Interviewer: What chemical problem does this site pose?

Designer: The target, a DUF7674 domain-containing protein from Xanthomonas, presents a largely helical surface where greasy side chains lie beside charged ones. A binder has to cover the former without stranding the latter away from water or a partner.

Interviewer: The target sequence is: MLSEESKAKIKDFYLVFSMNFPAHKIEESCSYFLPELEGDVPWTLIFSSLGNVVGEEIKSGSFRKRKEIFALIESAMKCGDEGLSTVVATGLLEELYKLAEKDEALMNELLVQLDGESVSYLKGWLEWSGGKWGRTCS

The starting nanobody, numbered sequentially rather than by an antibody scheme, is: EVQLVESGGGVVQPGGSLRLSCVASRIIVSKRVMAWYRQTPGNQRDWLATILSDGSTLYADSVKGRFTVSRDNAKNTVYLQMNSLRPEDTALYYCRDLNGNYWGQGTLVTVSS

Co-folded model of the target and the binder:
Amino acid sequence: MLSEESKAKIKDFYLVFSMNFPAHKIEESCSYFLPELEGDVPWTLIFSSLGNVVGEEIKSGSFRKRKEIFALIESAMKCGDEGLSTVVATGLLEELYKLAEKDEALMNELLVQLDGESVSYLKGWLEWSGGKWGRTCS
Amino acid sequence: EVQLVESGGGVVQPGGSLRLSCVASRIIVSKRVMAWYRQTPGNQRDWLATILSDGSTLYADSVKGRFTVSRDNAKNTVYLQMNSLRPEDTALYYCRDLNGNYWGQGTLVTVSS
């Protein structure tokens, strides 16, 4: 159960993070639009959809805000709010990594950009699931 | 209807300072994610700074250390303190409520020698 403080931090993070992407792509992929939703928002699903937007934009080759978005991710992982860090980790990070397992260029970008707590989380998750850090499917 | 009204723009010499204000109506700024942007002719709006509902702040690298976003909840106002201004800071500056995607009309800042 998410506290009201965690819900506010998750919503704030979503708004700040999503502003780095074209509005129409956010609308298309993240159908659970925040300003109109209250109560039990399915944040993990929304953040998984957000991971798909990130993957698409990085693969396009024209995305210019890579440093900014990965800094936001790492900040959320370090922030001390377990609700926010869990949603970012299980929704956004896991989905983005799964996409990268299917795309060598995206994996190389993640290996360059991810740091600190984000890497620590993913390595632990991969160990649990039987995966190996940095490996792509041929 | 939500209104965001920016003010405090003007002409200033390089190295100078300005403080922009954004007075909001029909929203409570302390419950919103509020941001400052700027726009030069022919370009899209560039994000500068954000103040979150909990009061924490984020800055674009280009203005970090020179610009400070803050708010006065009693006045329902968001501020942008701009120090060490440079000619490239010349732009139309906008306040934005990210929650509702509302924008002000902008206030012009000109930095010229």
């Amino acid at each position: 159960m998410l506290s009201e403080e965690s819900k506010a931090k998750i919503k704030d993070f979503y708004l700040v993070f999503s502003m780095n992407f074209p509005a129409h792509k956010i609308e298309e992929s993240c159908s659970y639009f925040l300003p109109e939703l209250e109560g039990d928002v399915p944040w993990t699903l929304i953040f998984s959809s957000l991971g798909n937007v990130v993957g698409e934009e990085i693969k396009s080759g024209s995305f210019r805000k890579r440093k900014e978005i990965f800094a936001l991710i790492e900040s959320a992982m370090k922030c001390g709010d377990e609700g926010l860090s869990t949603v970012v980790a299980t929704g956004l990070l896991e989905e983005l990594y799964k996409l990268a397992e299917k795309d060598e260029a995206l994996m190389n970008e993640l290996l360059v950009q991810l740091d600190g707590e984000s890497v620590s989380y993913l390595k632990g998750w991969l160990e649990w699931s039987g995966g190996k850090w940095g490996r792509t499917c041929s | 209807e939500v209104q965001l009204v920016e003010s405090g723009g003007g002409v200033v010499q390089p190295g100078g300072s300005l403080r922009l204000s954004c007075v909001a109506s029909r929203i409570i700024v302390s419950k919103r994610v509020m941001a400052w942007y700027r726009q030069t002719p022919g370009n899209q709006r560039d994000w500068l700074a954000t103040i979150l509902s909990d009061g924490s702040t984020l800055y674009a690298d280009s203005v970090k250390g020179r610009f400070t976003v803050s708010r006065d909840n009693a006045k329902n106002t968001v501020y942008l303190q701009m120090n060490s201004l440079r000619p490239e800071d010349t732009a139309l500056y906008y306040c934005r409520d990210l929650n509702g995607n509302y924008w002000g009309q902008g206030t012009l800042v000109t930095v010229s020698s």

How do they meet?

Designer: All structures and effects on binding here come from a prediction model, not from laboratory measurement. The binder's Val33, Trp47, Leu58, Leu98 and Asn99 cover the target's Leu15, Val16 and Met19. Its Ser53 hydrogen-bonds to target Asp12, while its Asp54 and Asp61 pair with target Lys9 and Lys67.

Interviewer: What comes of V33K in CDR1, with L52V and D54W in CDR2?

Designer: That candidate scores far below the start, with no reliable pose. Binder Val33 and Leu52 rested against target Asp12, Val33 also against Leu15. Putting a charge beside that leucine while losing the Lys9 salt bridge may be costly.

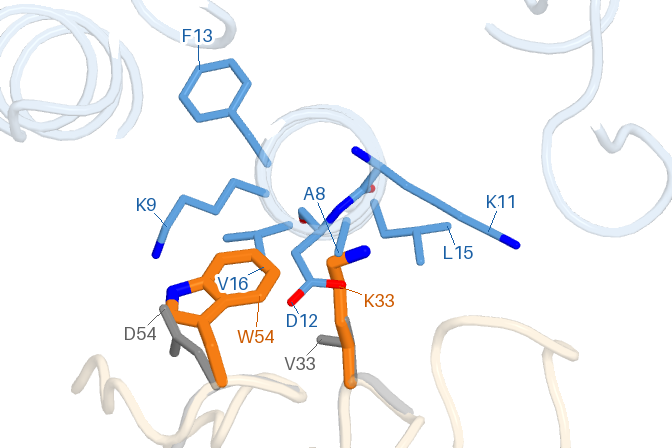
V33K and D54W overlaid on the earlier pose near target Lys9, Asp12 and Leu15, with old side chains gray, new ones orange and target residues blue. In every panel, a dashed line is a polar contact in that particular model; the description keeps to bonds found in a majority of the models.

Interviewer: And T50V with S53N, both in CDR2?

Designer: The calculation favors it, making it the best design so far. Threonine only grazed target Met19, whereas valine packs against it, plausibly a better nonpolar match. Asn53 gives up serine's hydrogen bonds to target Asp12, and binder Leu58 loosens from Val16, but framework Asp46 and Trp47 gain polar bonds to target Lys65 and Asn20.

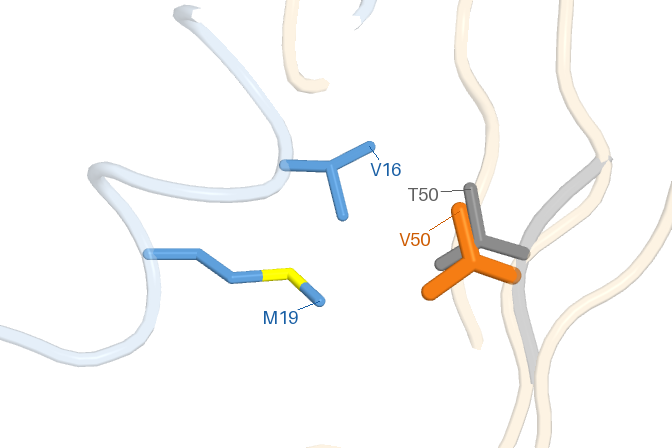
T50V beside target Val16 and Met19.

Interviewer: Building on that, what about V50Y with L98I in CDR3?

Designer: It is strongly disfavored, and no dependable pose emerges. Both replaced residues lay against target Met19, so tyrosine's bulk or isoleucine's branching may spoil that fit.

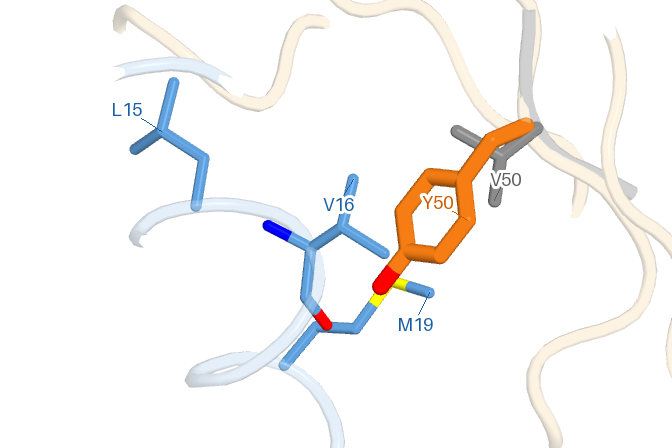
V50Y overlaid on the earlier pose near target Leu15, Val16 and Met19.

Interviewer: How do N53I, D54E and L98A fare?

Designer: The modelled interaction gets much weaker. The new contacts are uncertain, but alanine is probably too short to cover target Leu15 and Met19 as leucine did.

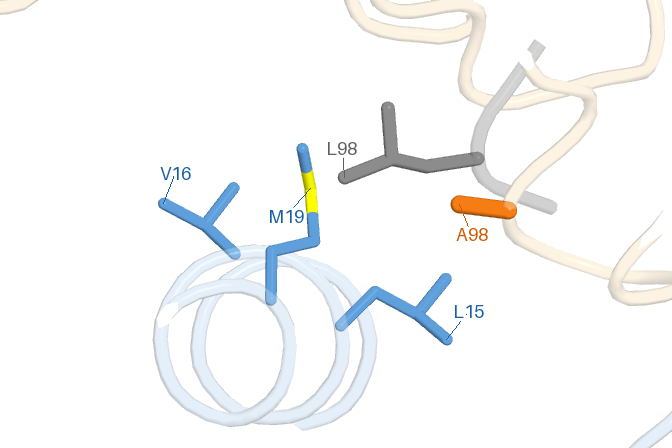
L98A beside target Leu15, Val16 and Met19.

Interviewer: What about V50T, N53R and L98F?

Designer: They score far below the best design so far, without a settled pose. The valine against target Met19 reverts to threonine, and a rigid ring replaces leucine on the same patch. Either change, or the arginine, could be responsible.

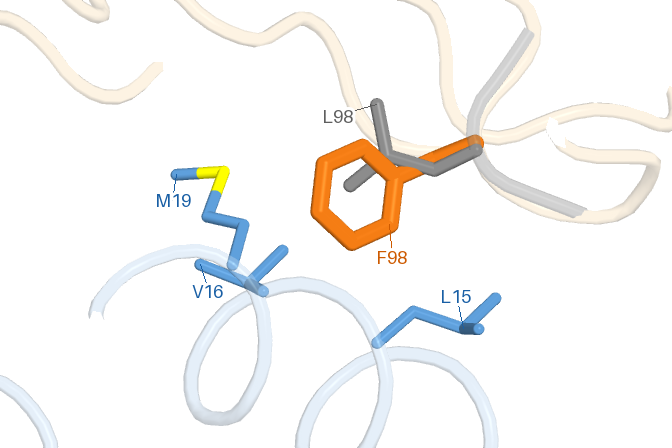
L98F overlaid on the earlier pose near target Leu15, Val16 and Met19.

Interviewer: And V50Y paired with L58V in CDR2?

Designer: The pair is predicted to destabilize the complex greatly. Leu58 only brushed target Val16 and Leu72, so I suspect tyrosine crowding Met19, though there is no trustworthy pose to check.

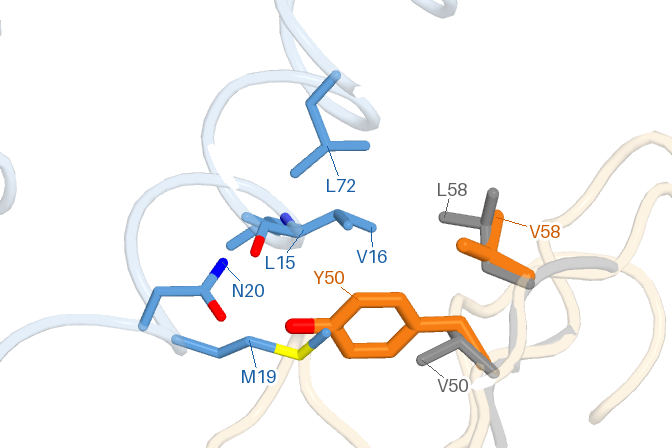
V50Y and L58V overlaid on the earlier pose near target Val16, Met19 and Leu72.

Interviewer: What if I28D in CDR1 accompanies N53R and L98F?

Designer: That is heavily disfavored, and the binder cannot be placed reliably. Ile28 had no stable target contact. Val50 is retained here, which turns suspicion toward the arginine near target Asp12 or the phenylalanine near Leu15.

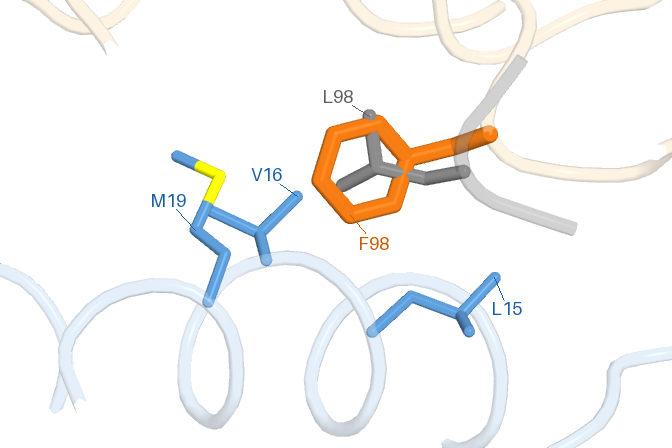
L98F beside target Leu15, Val16 and Met19.

Interviewer: How about L52R, N53S and L58F?

Designer: This candidate scores below the best design so far. Serine regains its hydrogen bonds to target Asp12, and phenylalanine lies against Glu68 and Leu72, but arginine only skims Val16, where leucine packed. That loss may outweigh the gains, which include new framework contacts.

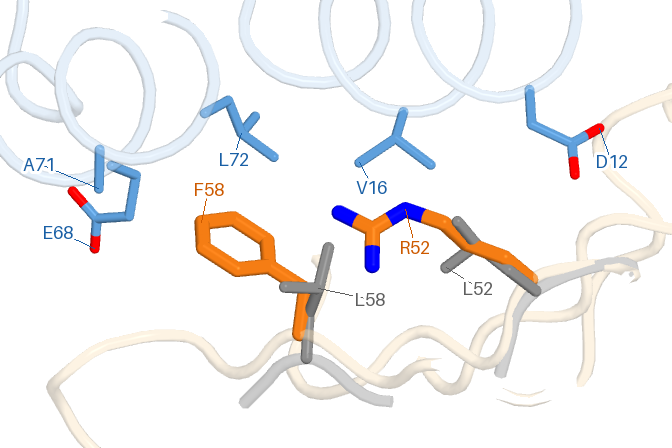
L58F and L52R among target Asp12, Val16, Glu68 and Leu72.

Interviewer: What do L98E and N99R do in CDR3?

Designer: They are predicted to be highly deleterious, leaving the pose unresolved. Both original residues leaned on target Leu15, and charged groups probably pay too much to shed water there.

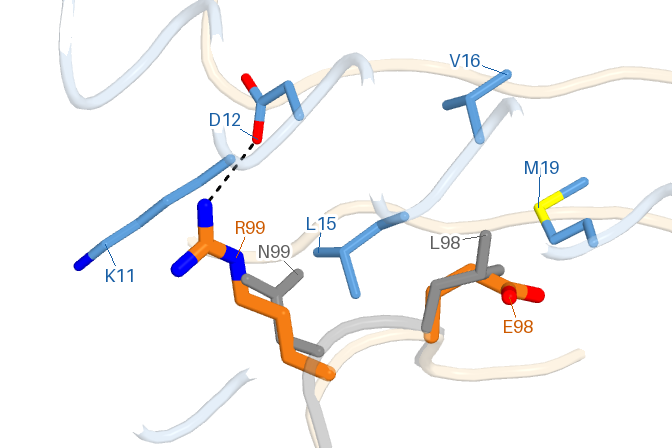
L98E and N99R near target Lys11, Leu15 and Met19.

Interviewer: And V50T, N53R and N99T?

Designer: The modelled interaction weakens sharply. The binder residues covering target Met19 and Leu15 change as arginine arrives near Asp12, and with no credible pose the causes stay entangled.

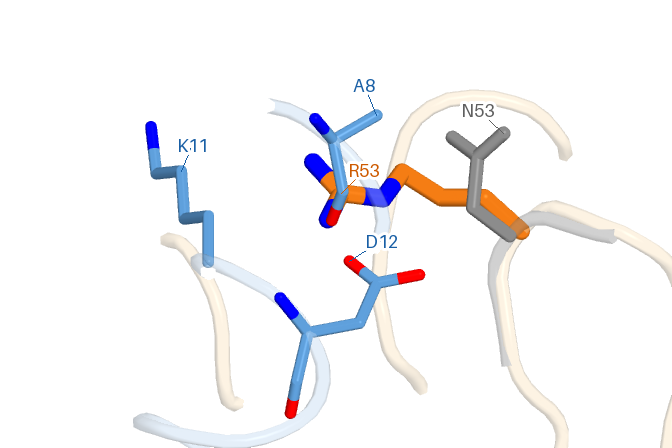
N53R overlaid on the earlier pose near target Ala8, Lys11 and Asp12.

Interviewer: What happens with L98P and N99R?

Designer: The calculation strongly disfavors them and finds no firm placement. Proline restricts the backbone and lacks leucine's reach, so it may uncover target Leu15 and Met19. Arginine could contribute too.

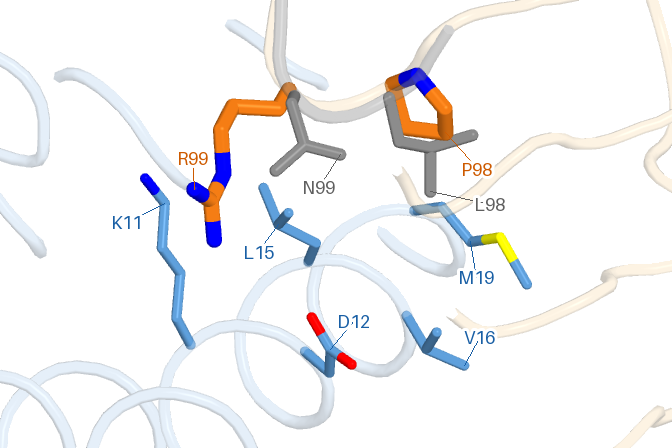
L98P and N99R overlaid on the earlier pose near target Lys11, Leu15 and Met19.

Interviewer: And I28D with N99T?

Designer: They score far lower. Position 28 has no lasting target contact either way, but threonine hardly reaches target Leu15, where asparagine packed, and binder Val33 loses that leucine too. Poorer coverage of Leu15 is a likely cause.

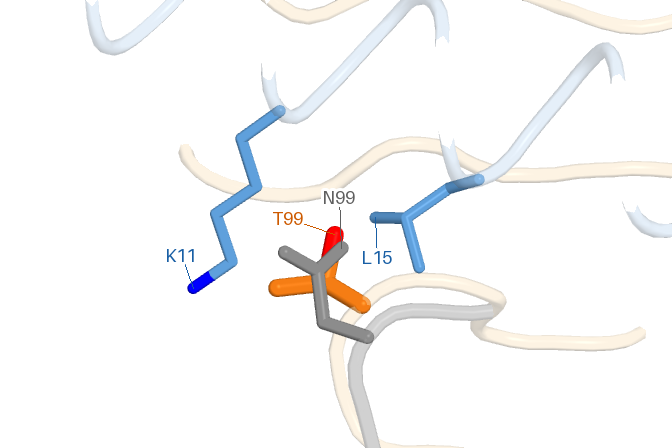
N99T beside target Lys11 and Leu15.

Interviewer: What about just N53R and L98F?

Designer: That pair is enough for a large predicted destabilization, with no clear pose. Phenylalanine may fit target Leu15 and Met19 less well than leucine, but it has always come with the arginine, so neither is isolated.

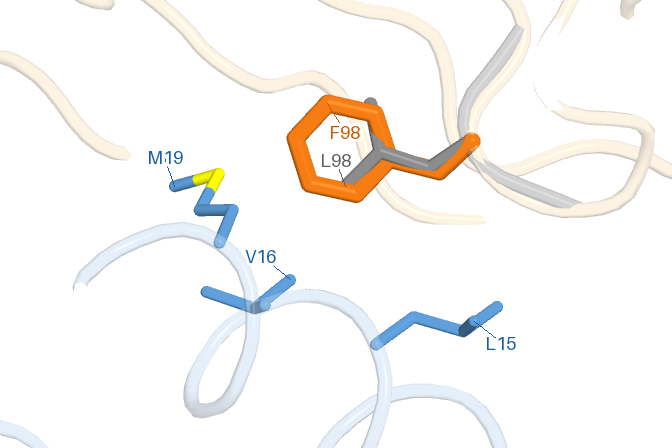
L98F overlaid on the earlier pose near target Leu15, Val16 and Met19.

Interviewer: How does D54S with N99Y do?

Designer: It is predicted to be very deleterious, and its geometry is uncertain. In the best design so far, Asp54 only grazes target Lys9, so a bulky ring disturbing the contact with Leu15 seems the likelier explanation.

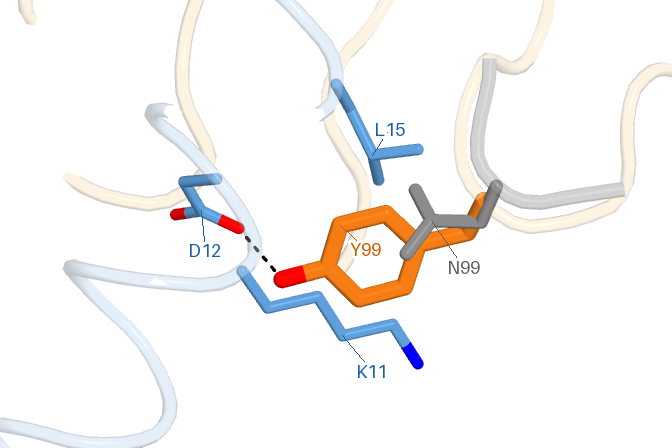
N99Y beside target Lys11, Asp12 and Leu15.

Interviewer: And N53S with L98M?

Designer: The modelled interaction gets stronger, and both substitutions carry forward. Asparagine scarcely met target Asp12, whereas serine restores the hydrogen bonds, one involving backbone. Methionine covers target Leu15 and Met19 as leucine did, perhaps adapting more flexibly, but I cannot divide the credit.

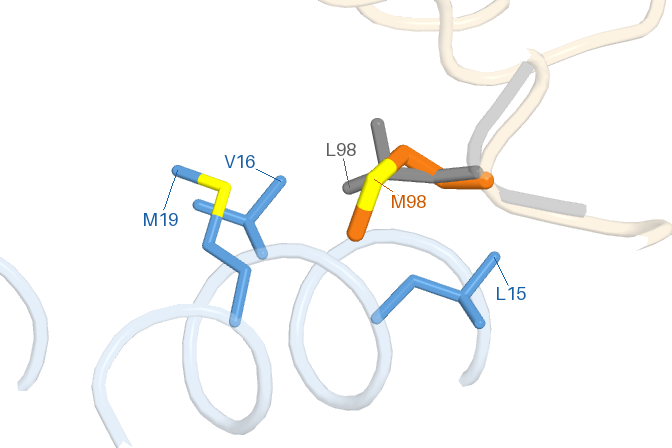
L98M beside target Leu15, Val16 and Met19.

Interviewer: From there, what about S53G and D54N?

Designer: That candidate falls far below the best design so far. The hydrogen bonds to target Asp12 vanish, as does the Lys9 salt bridge that Asp54 had regained, and binder Leu52 leaves Val16. The hydroxyl and negative charge together appear to anchor CDR2.

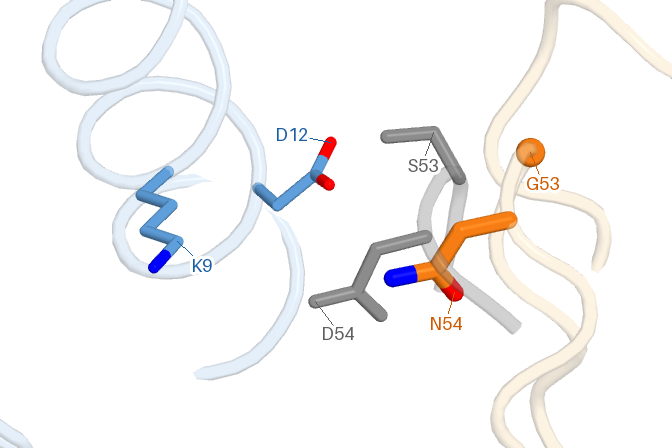
S53G and D54N beside target Lys9 and Asp12.

Interviewer: What comes of V50W and N99I?

Designer: They are strongly disfavored, with no convincing pose. Tryptophan may be too large for valine's place against target Met19, and isoleucine may upset the contact with Leu15.

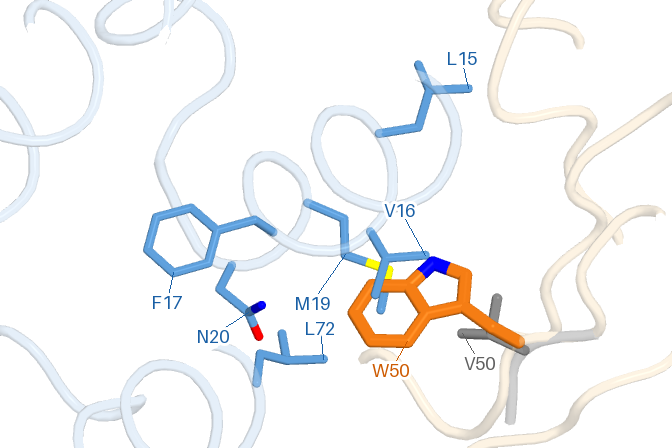
V50W overlaid on the earlier pose near target Val16, Met19 and Asn20.

Interviewer: And L52I, S53T and L58Y?

Designer: Together they are predicted to stabilize the complex, and they are kept. Threonine preserves the hydrogen bonds to target Asp12 and adds packing. Isoleucine holds Asp12 but releases Val16, while tyrosine settles on Val16 and Leu72, which Leu58 only brushed. Binder Trp47 and Asp61 also gain contacts with target Asn20 and Glu68. The benefit may lie in this broader coverage.

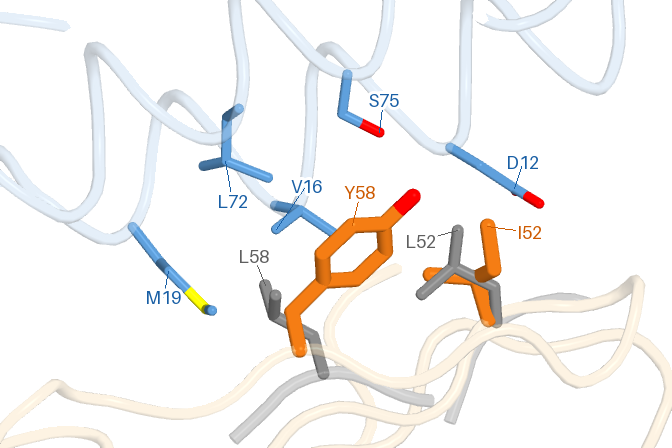
L58Y and L52I among target Asp12, Val16 and Leu72.

Interviewer: Which design is best overall?

Designer: That one, which scores far above the start with a confidently predicted interface. It carries T50V, L52I, S53T, L58Y and L98M: EVQLVESGGGVVQPGGSLRLSCVASRIIVSKRVMAWYRQTPGNQRDWLAVIITDGSTYYADSVKGRFTVSRDNAKNTVYLQMNSLRPEDTALYYCRDMNGNYWGQGTLVTVSS

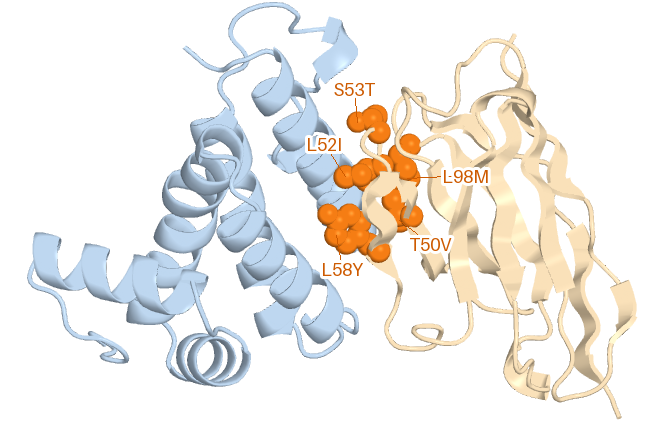
The final complex, with the target pale blue, the binder pale orange and side chains that differ from the start as orange spheres.

Interviewer: So what does this target want from a binder?

Designer: The predictions favor moderately sized side chains over target Leu15 and Met19: valines at binder positions 33 and 50, methionine or leucine at 98, and the original asparagine at 99. In CDR2 they favor an aliphatic residue at 52, a small hydroxyl residue at 53 for target Asp12, aspartate at 54 for Lys9, and tyrosine at 58 across Val16 and Leu72. The framework contributes too, with Trp47 on target Met19 and Asn20, and Asp46 and Asp61 pairing with target Lys65 and Lys67.

They disfavor candidates with large rings at 50 or 98, charges aimed at target Leu15, arginine at 52 or 53, or replacements for Asp54 or Asn99. Every substitution came with others, so these preferences are inferences from combinations.